# Reading the interface between a minibinder and a Nudix protein

The target is a MutT/nudix family protein from Thermoprotei. Its binding site combines a helical surface with neighboring loops, and the binder is a helical miniprotein of 75 residues.

Target sequence: MTKKCIVTSGVLVENGKVLMVKHKRLGVYIYPGGHVEHNETPIEAVKREFEEETGIVVEPIGFTYGIIDENAVERPMPLVILEEVVKYPEETHIHFDLIYLVKRVGGDLKNGEWIDVREIDRIETFPNVRKVVSLALSTLYRLGKI

Starting binder: NLTADELEEQGLLMLALILEFRKNHTSPEADEAYRELSRMYEAYEEVRENSGDQELLRKLFEEFIEYYREAEAAQ

Here is the predicted structure of the unmutated complex.
Amino acid sequence: MTKKCIVTSGVLVENGKVLMVKHKRLGVYIYPGGHVEHNETPIEAVKREFEEETGIVVEPIGFTYGIIDENAVERPMPLVILEEVVKYPEETHIHFDLIYLVKRVGGDLKNGEWIDVREIDRIETFPNVRKVVSLALSTLYRLGKI
Amino acid sequence: NLTADELEEQGLLMLALILEFRKNHTSPEADEAYRELSRMYEAYEEVRENSGDQELLRKLFEEFIEYYREAEAAQ
């Protein structure tokens, strides 16, 4: 049986570098993130996981459409959503990964490594990471224009 | 003159273009262009972080864009 999970990830880019952590089980570099918990929104989950794993407090950023009223607060769109196949020794998981672009709003770095975005092909990570980081750079540029 | 945010945006654009060039071109000739684009980006960032010299930053950015266009055309 394939286990299916909603997960979230945070892409923090500063000074041409992306902050990454070593995956505890897979041993590769990934974005900070983790499972969305019971009674937790994806926004809450990515902020919690990012701080737990790195010490950095972040806020998701992205495009919005101005759809707000007395009953709703709009949240930024994820940078991208990927459905990921994660092969563990005991079973395969499907992760519905909401990948947010984030900015630092506090905290102090306690764990994680700043990886030069030009060197992603030289670290052990998932093949899609280079494309996601490229998307993050162009999205940051576009957000600065509005 | 450009604001600090606008200068950072130029750096972001330069990195985005470098990554796009690397994705699209993998020949030995493209490797040399990739390295030169990277050196030009590093020179830009060094000036931005140290002096913030607006005239030099504008010149470095313009030279990067011109080189990028030439390198793309040569592929």
């Amino acid at each position: 049986m394939t286990k299916k999970c909603i997960v979230t990830s945070g892409v923090l880019v500063e000074n041409g570098k992306v902050l990454m952590v070593k995956h505890k089980r897979l041993g590769v570099y990934i974005y900070p993130g983790g499972h969305v918990e019971h009674n937790e929104t994806p926004i809450e989950a990515v902020k919690r996981e990012f701080e737990e794993e790195t010490g950095i407090v972040v806020e998701p950023i992205g495009f919005t459409y101005g759809i707000i009223d007395e009953n709703a607060v709009e949240r930024p769109m994820p940078l991208v959503i990927l459905e990921e196949v994660v092969k563990y020794p005991e079973e395969t998981h499907i992760h519905f990964d909401l990948i947010y672009l984030v900015k630092r709003v506090g905290g102090d770095l306690k764990n994680g490594e700043w990886i030069d975005v030009r060197e992603i092909d030289r670290i052990e990570t998932f093949p899609n990471v280079r494309k996601v980081v490229s998307l993050a750079l162009s999205t940051l540029y576009r957000l600065g224009k509005i | 003159n450009l604001t600090a945010d606008e200068l950072e945006e130029q750096g972001l654009l330069m990195l985005a273009l470098i990554l796009e060039f690397r994705k699209n071109h993998t020949s030995p000739e493209a490797d040399e262009a990739y390295r030169e684009l990277s050196r030009m980006y590093e020179a830009y960032e060094e000036v931005r972080e140290n002096s913030g010299d607006q005239e030099l930053l504008r010149k470095l950015f313009e030279e990067f864009i011109e080189y990028y266009r030439e390198a793309e055309a040569a592929q």

At the outset, the binder's first helix lies against target residues including V117, L137 and Y141, and both its first and second helices meet the target's R118. All structures and outcomes here are computed, not measured. Each variant makes one substitution in the current lead, the best design up to that point.

## Polar positions on the first helix

Might the D5K variant be expected to bind more poorly? No, predicted binding is similar, and the starting design stays. Neither aspartate nor lysine makes steady contact with the target from here, although the binder's I18 and Y34 lose contacts with target R118.

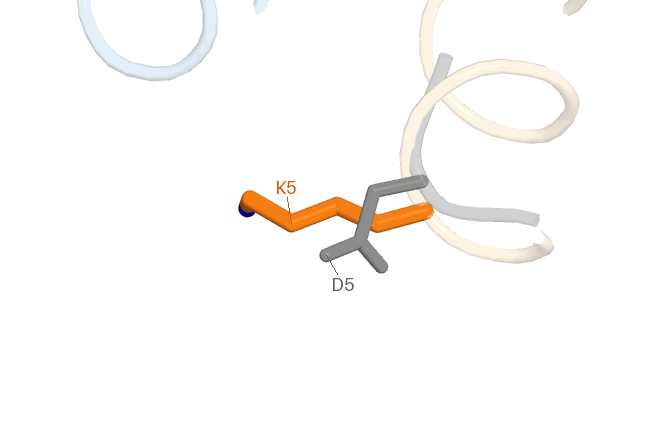
D5K, with the old side chain gray and the new one orange; target residues, blue in close-ups, are too distant to appear here. Here and below, any dashes link polar atoms that lie close in one sampled model; only those that persist from model to model count as bonds in the text.

Had E9G been made, would the binder hold on more firmly? Yes, the prediction is a firmer hold, and this becomes the current lead. Glutamate rests against the target's Y141 and G144 and forms a salt bridge with K145, whereas glycine only grazes Y141. These lost contacts do not explain the gain.

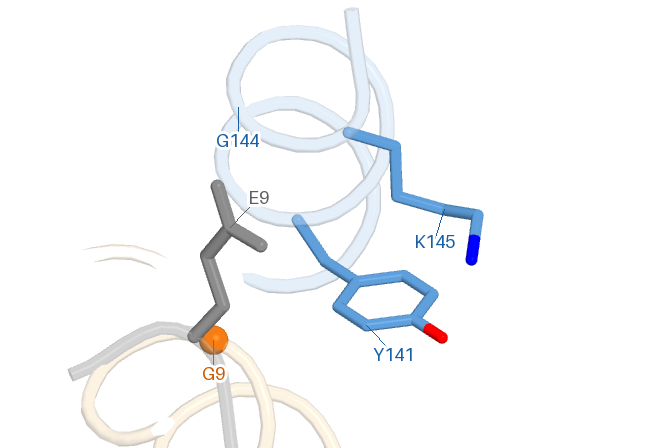
E9G beside target Y141, G144 and K145.

Assume K23D is introduced. Is binding predicted to drop? No, it is predicted to rise, and the substitution is kept. Lysine scarcely reaches the target's R130, while aspartate forms a salt bridge with it. Trading a like charge for an opposite one probably accounts for the benefit.

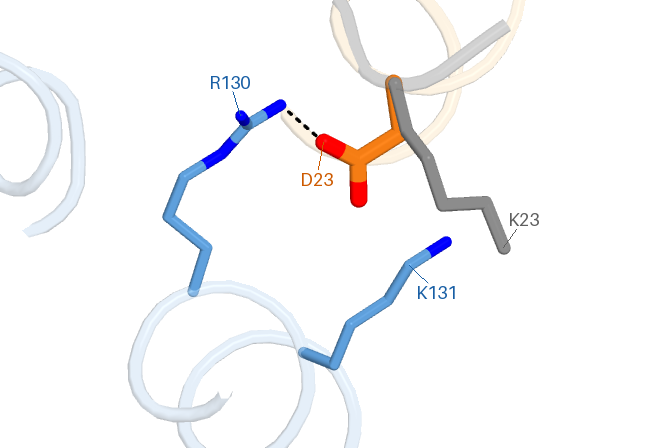
K23D beside target R130 and K131.

## The target's R118 loop and neighboring helix

What is the predicted outcome of L19K? A large reduction in binding. This first-helix leucine nestles among the target's V117, R118, S134 and L137; with lysine, the binder cannot be placed confidently. Burying a charge near an arginine is likely costly.

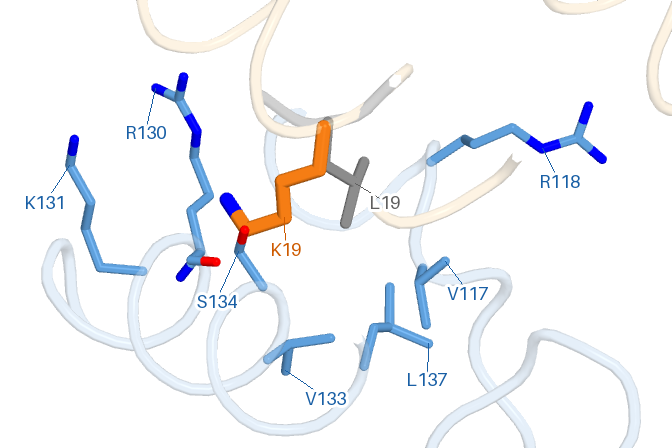
L19K laid onto the earlier pose, near target V117, R118, S134 and L137.

Could E42D, on the second helix, give a tighter hold? Yes, a tighter hold is predicted, and it carries forward. Aspartate keeps glutamate's salt bridge to target R118 without packing against it. The binder's A16 now meets target S138, and the backbone of binder S38 regains a hydrogen bond to R118. Perhaps the shorter acid lets the binder settle closer.

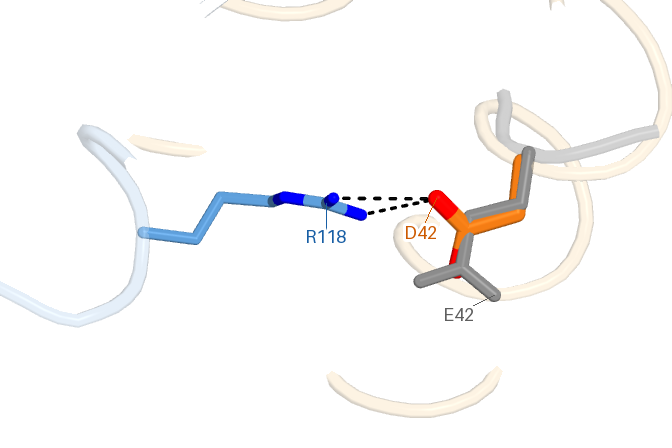
E42D beside target R118.

Might G9T be expected to weaken binding? No, it should be similar, so glycine stays. Threonine leans on target Y141, which glycine hardly reaches, but the added contact brings no clear advantage.

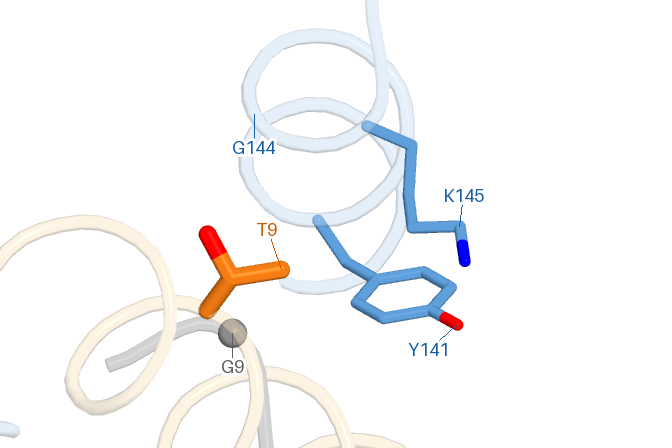
G9T with target Y141, G144 and K145.

Had Y41L been introduced, would the binder grip more firmly? No, far less firmly, by prediction. The second-helix tyrosine lies against target R118, while leucine just brushes it. Aromatic rings pair well with arginine's flat, charged end, and a new hydrogen bond from the binder's A16 backbone to target S134 apparently cannot compensate.

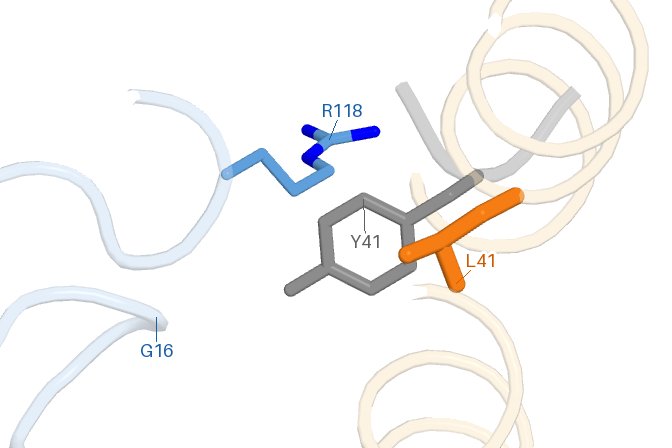
Y41L with target G16 and R118.

Suppose A16I is made in the first helix. Is binding predicted to fall? No, it is predicted to rise, and isoleucine joins the current lead. Alanine touches only the target's S138; isoleucine also reaches L137 and Y141. This added nonpolar packing seems to outweigh losses elsewhere: binder L19 parts from target V117 and S134, and binder D23 loses a salt bridge to target K131.

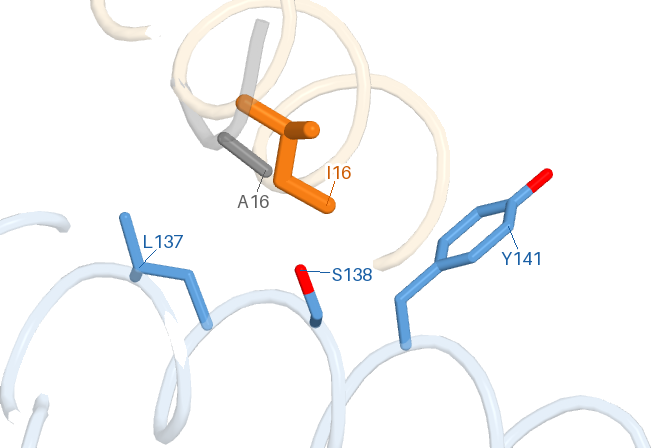
A16I against target L137, S138 and Y141.

What does I16M do to predicted binding? It reduces it greatly. Isoleucine's contacts with target L137, S138 and Y141 give way to methionine against S134, in a different binding pose. The longer, flexible chain may not fit the same space.

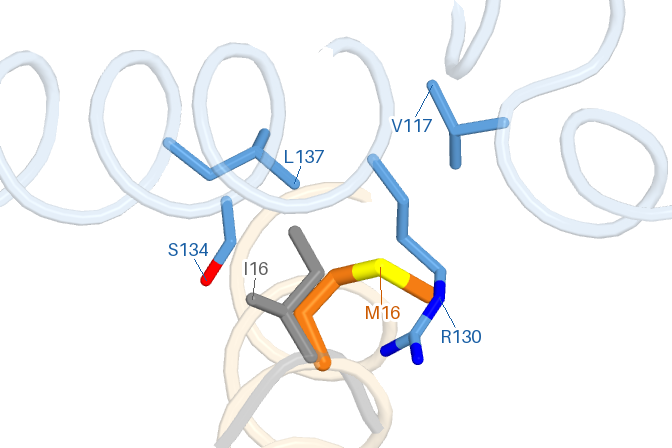
I16M with the old binder laid onto the new pose, near target V117, R130, S134 and L137.

## Charged partners across the interface

Could D42R tighten the hold? No, a much looser hold is predicted. Aspartate's salt bridge to target R118 disappears, and the new arginine finds no steady partner. The binder's I18 and S38 also lose their contacts with R118, consistent with repulsion between positive charges.

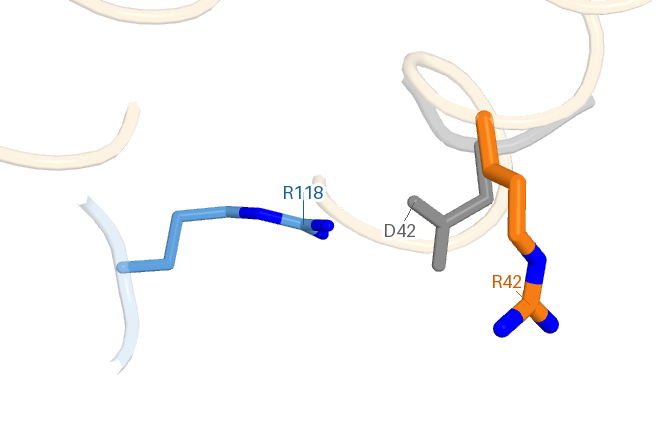
D42R beside target R118.

Might R22K, on the first helix, bind more poorly? No, similar binding is expected, and arginine stays. It forms a hydrogen bond to the target's R118 backbone and a salt bridge to D121, but also sits near the positive R130. Lysine merely skims D121, so lost attraction and relieved repulsion may roughly cancel.

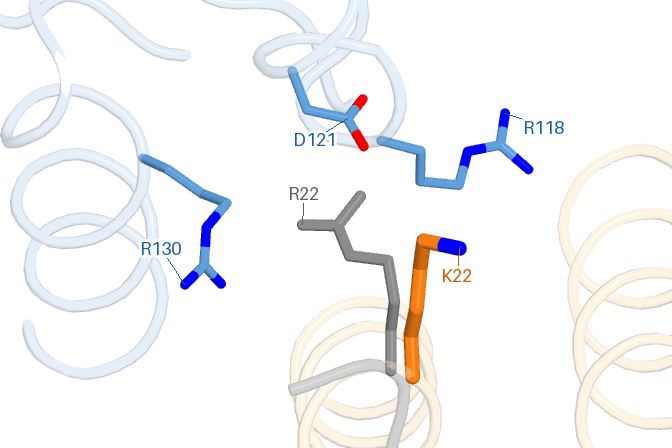
R22K among target R118, D121 and R130.

## Nonpolar and aromatic contacts

Had I16V been made, would the hold be firmer? No, it is modelled as about equally firm, and isoleucine remains. Valine keeps the contacts with target L137 and S138 but misses Y141, suggesting that reaching the tyrosine is optional here.

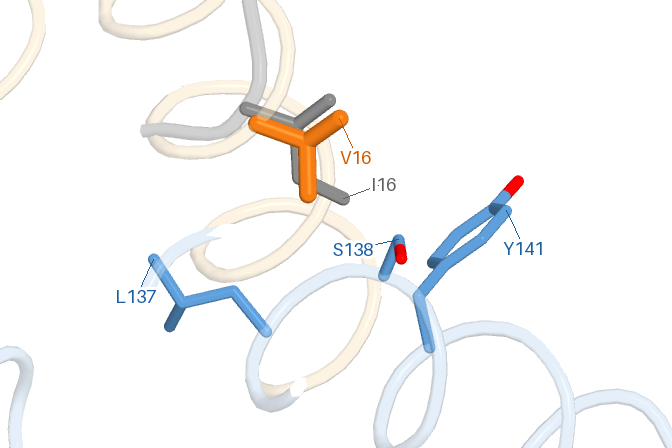
I16V with target L137, S138 and Y141.

Assume L19Q is introduced. Is binding predicted to drop? Yes, it is. Leucine in the current lead presses against target R118; glutamine makes only glancing contact with it and with V117, R130, S134 and L137. Binder I16 also loses target S138. Together with the lysine result, this suggests that position 19 prefers a nonpolar side chain.

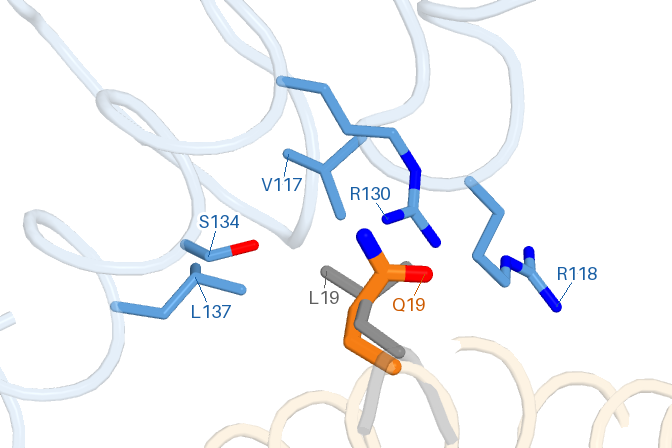
L19Q among target V117, R118, R130, S134 and L137.

What is the computed outcome of Y41H? A large reduction in binding. Histidine hardly meets target R118, where tyrosine packs, although binder L19 regains target V117. A ring alone seems insufficient; as with leucine, tyrosine's broad face is missing.

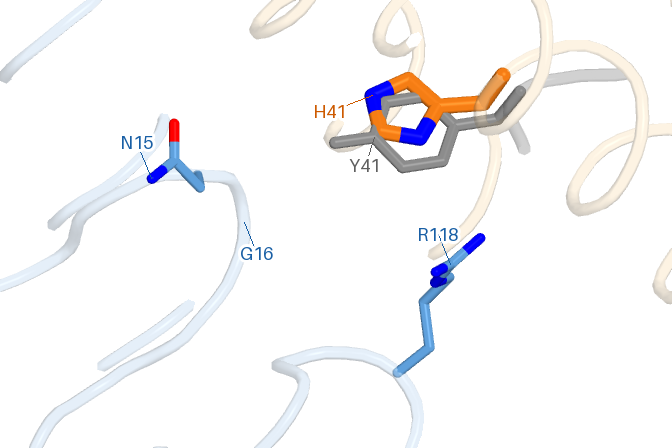
Y41H with target N15, G16 and R118.

Could L13M give the binder a tighter grip? No, the predicted grip stays similar, and leucine is retained. Both side chains rest on target Y141 from the first helix, so this contact appears to tolerate either nonpolar shape.

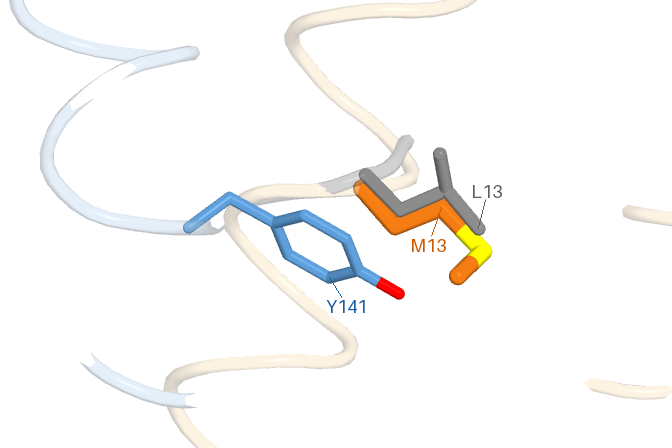
L13M against target Y141.

## Both binder helices around the target loop

Might D42K be expected to bind more poorly? Yes, far poorer binding is expected. Lysine makes no lasting contact in place of the salt bridge to target R118. Binder S38 loses its backbone hydrogen bond to that arginine, and binder I16 leaves target S138. Like charges again seem to be the trouble.

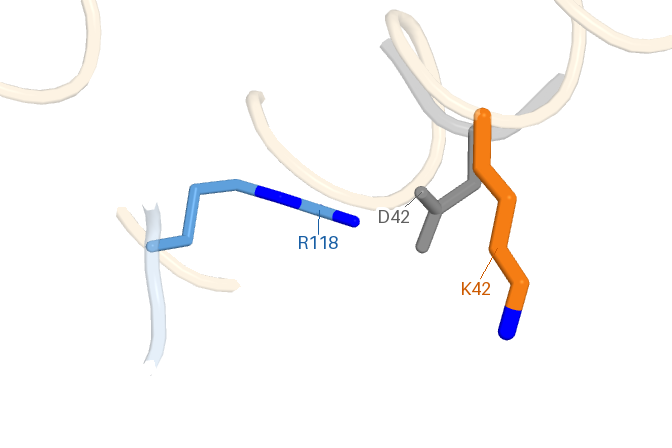
D42K beside target R118.

Had D42L been made, would the binder hold more firmly? No, the predicted hold is much weaker, and no reliable pose emerges. Leucine is uncharged and cannot replace aspartate's salt bridge to target R118, which suggests that the attraction itself matters, beyond avoiding repulsion.

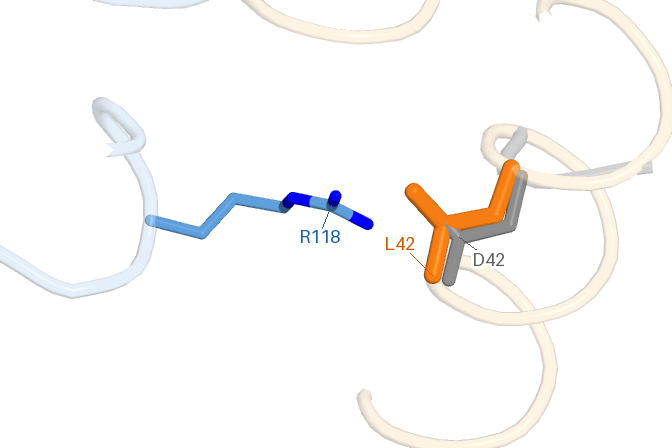
D42L laid onto the earlier pose, beside target R118.

Suppose I16L is introduced. Is binding predicted to fall? Yes, steeply. The pose shifts, and position 16 trades the target's L137, S138 and Y141 for V117, R130, V133 and S134. Leucine and isoleucine have the same atoms, so shape is the likely cause: isoleucine and valine branch at the beta carbon, next to the backbone, while leucine and methionine do not.

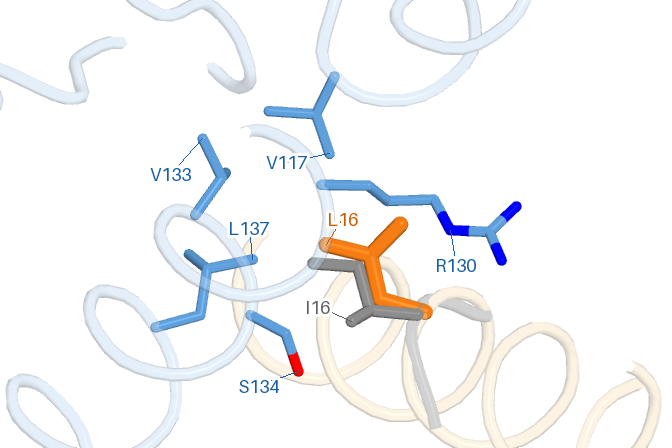
I16L with the old binder laid onto the new pose, near target V117, R130, V133 and S134.

What is the predicted effect of L15F? A large loss of binding. This first-helix leucine fits against target V117 and R118; phenylalanine keeps only R118, and the binder sits differently. The ring may be too bulky for the original arrangement.

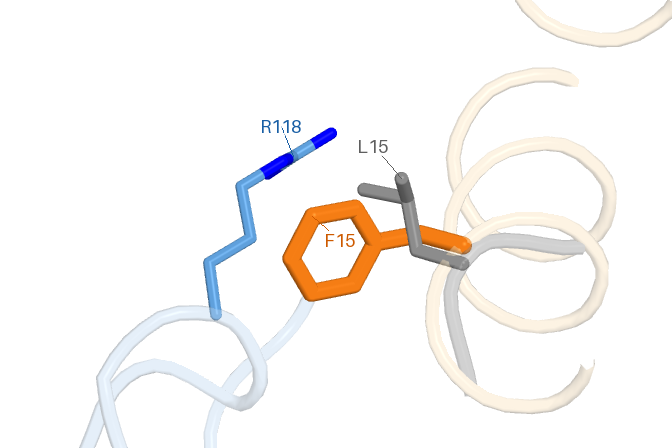
L15F with the old binder laid onto the new pose, beside target R118.

## The whole interface

The best design overall carries E9G, A16I, K23D and E42D. It is predicted to bind far better than the starting design, and its interface is modelled with confidence.

Final binder: NLTADELEGQGLLMLILILEFRDNHTSPEADEAYRELSRMYDAYEEVRENSGDQELLRKLFEEFIEYYREAEAAQ

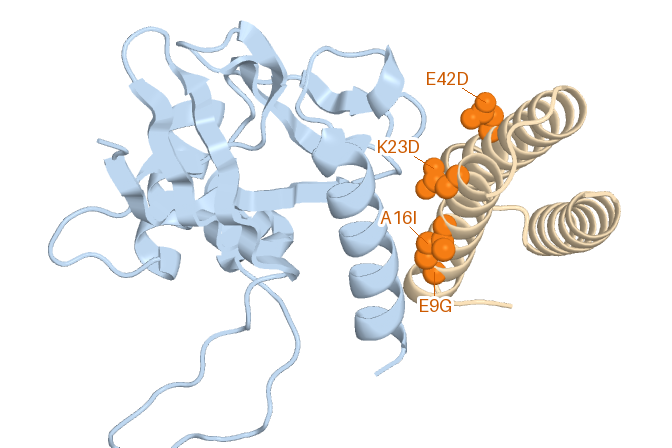
The final complex, with the target pale blue, the binder pale orange and side chains that differ from the start as orange spheres.

So what does this target want from a binder? The predictions favor surrounding its R118 with complementary side chains. The binder's second helix supplies tyrosine at 41 and an acid at 42, preferably aspartate. The first helix adds leucines at 15 and 19, with I18 also in contact.

Along the target's helix, they favor a beta-branched nonpolar residue at binder position 16, against L137 and S138, and aspartate at binder position 23, opposite R130. Binder positions 5, 13 and 22 tolerate the alternatives tried, and position 9 does better with glycine or threonine than with glutamate.

The predictions argue against a positive charge or leucine at 42, leucine or histidine at 41, lysine or glutamine at 19, phenylalanine at 15, and leucine or methionine at 16.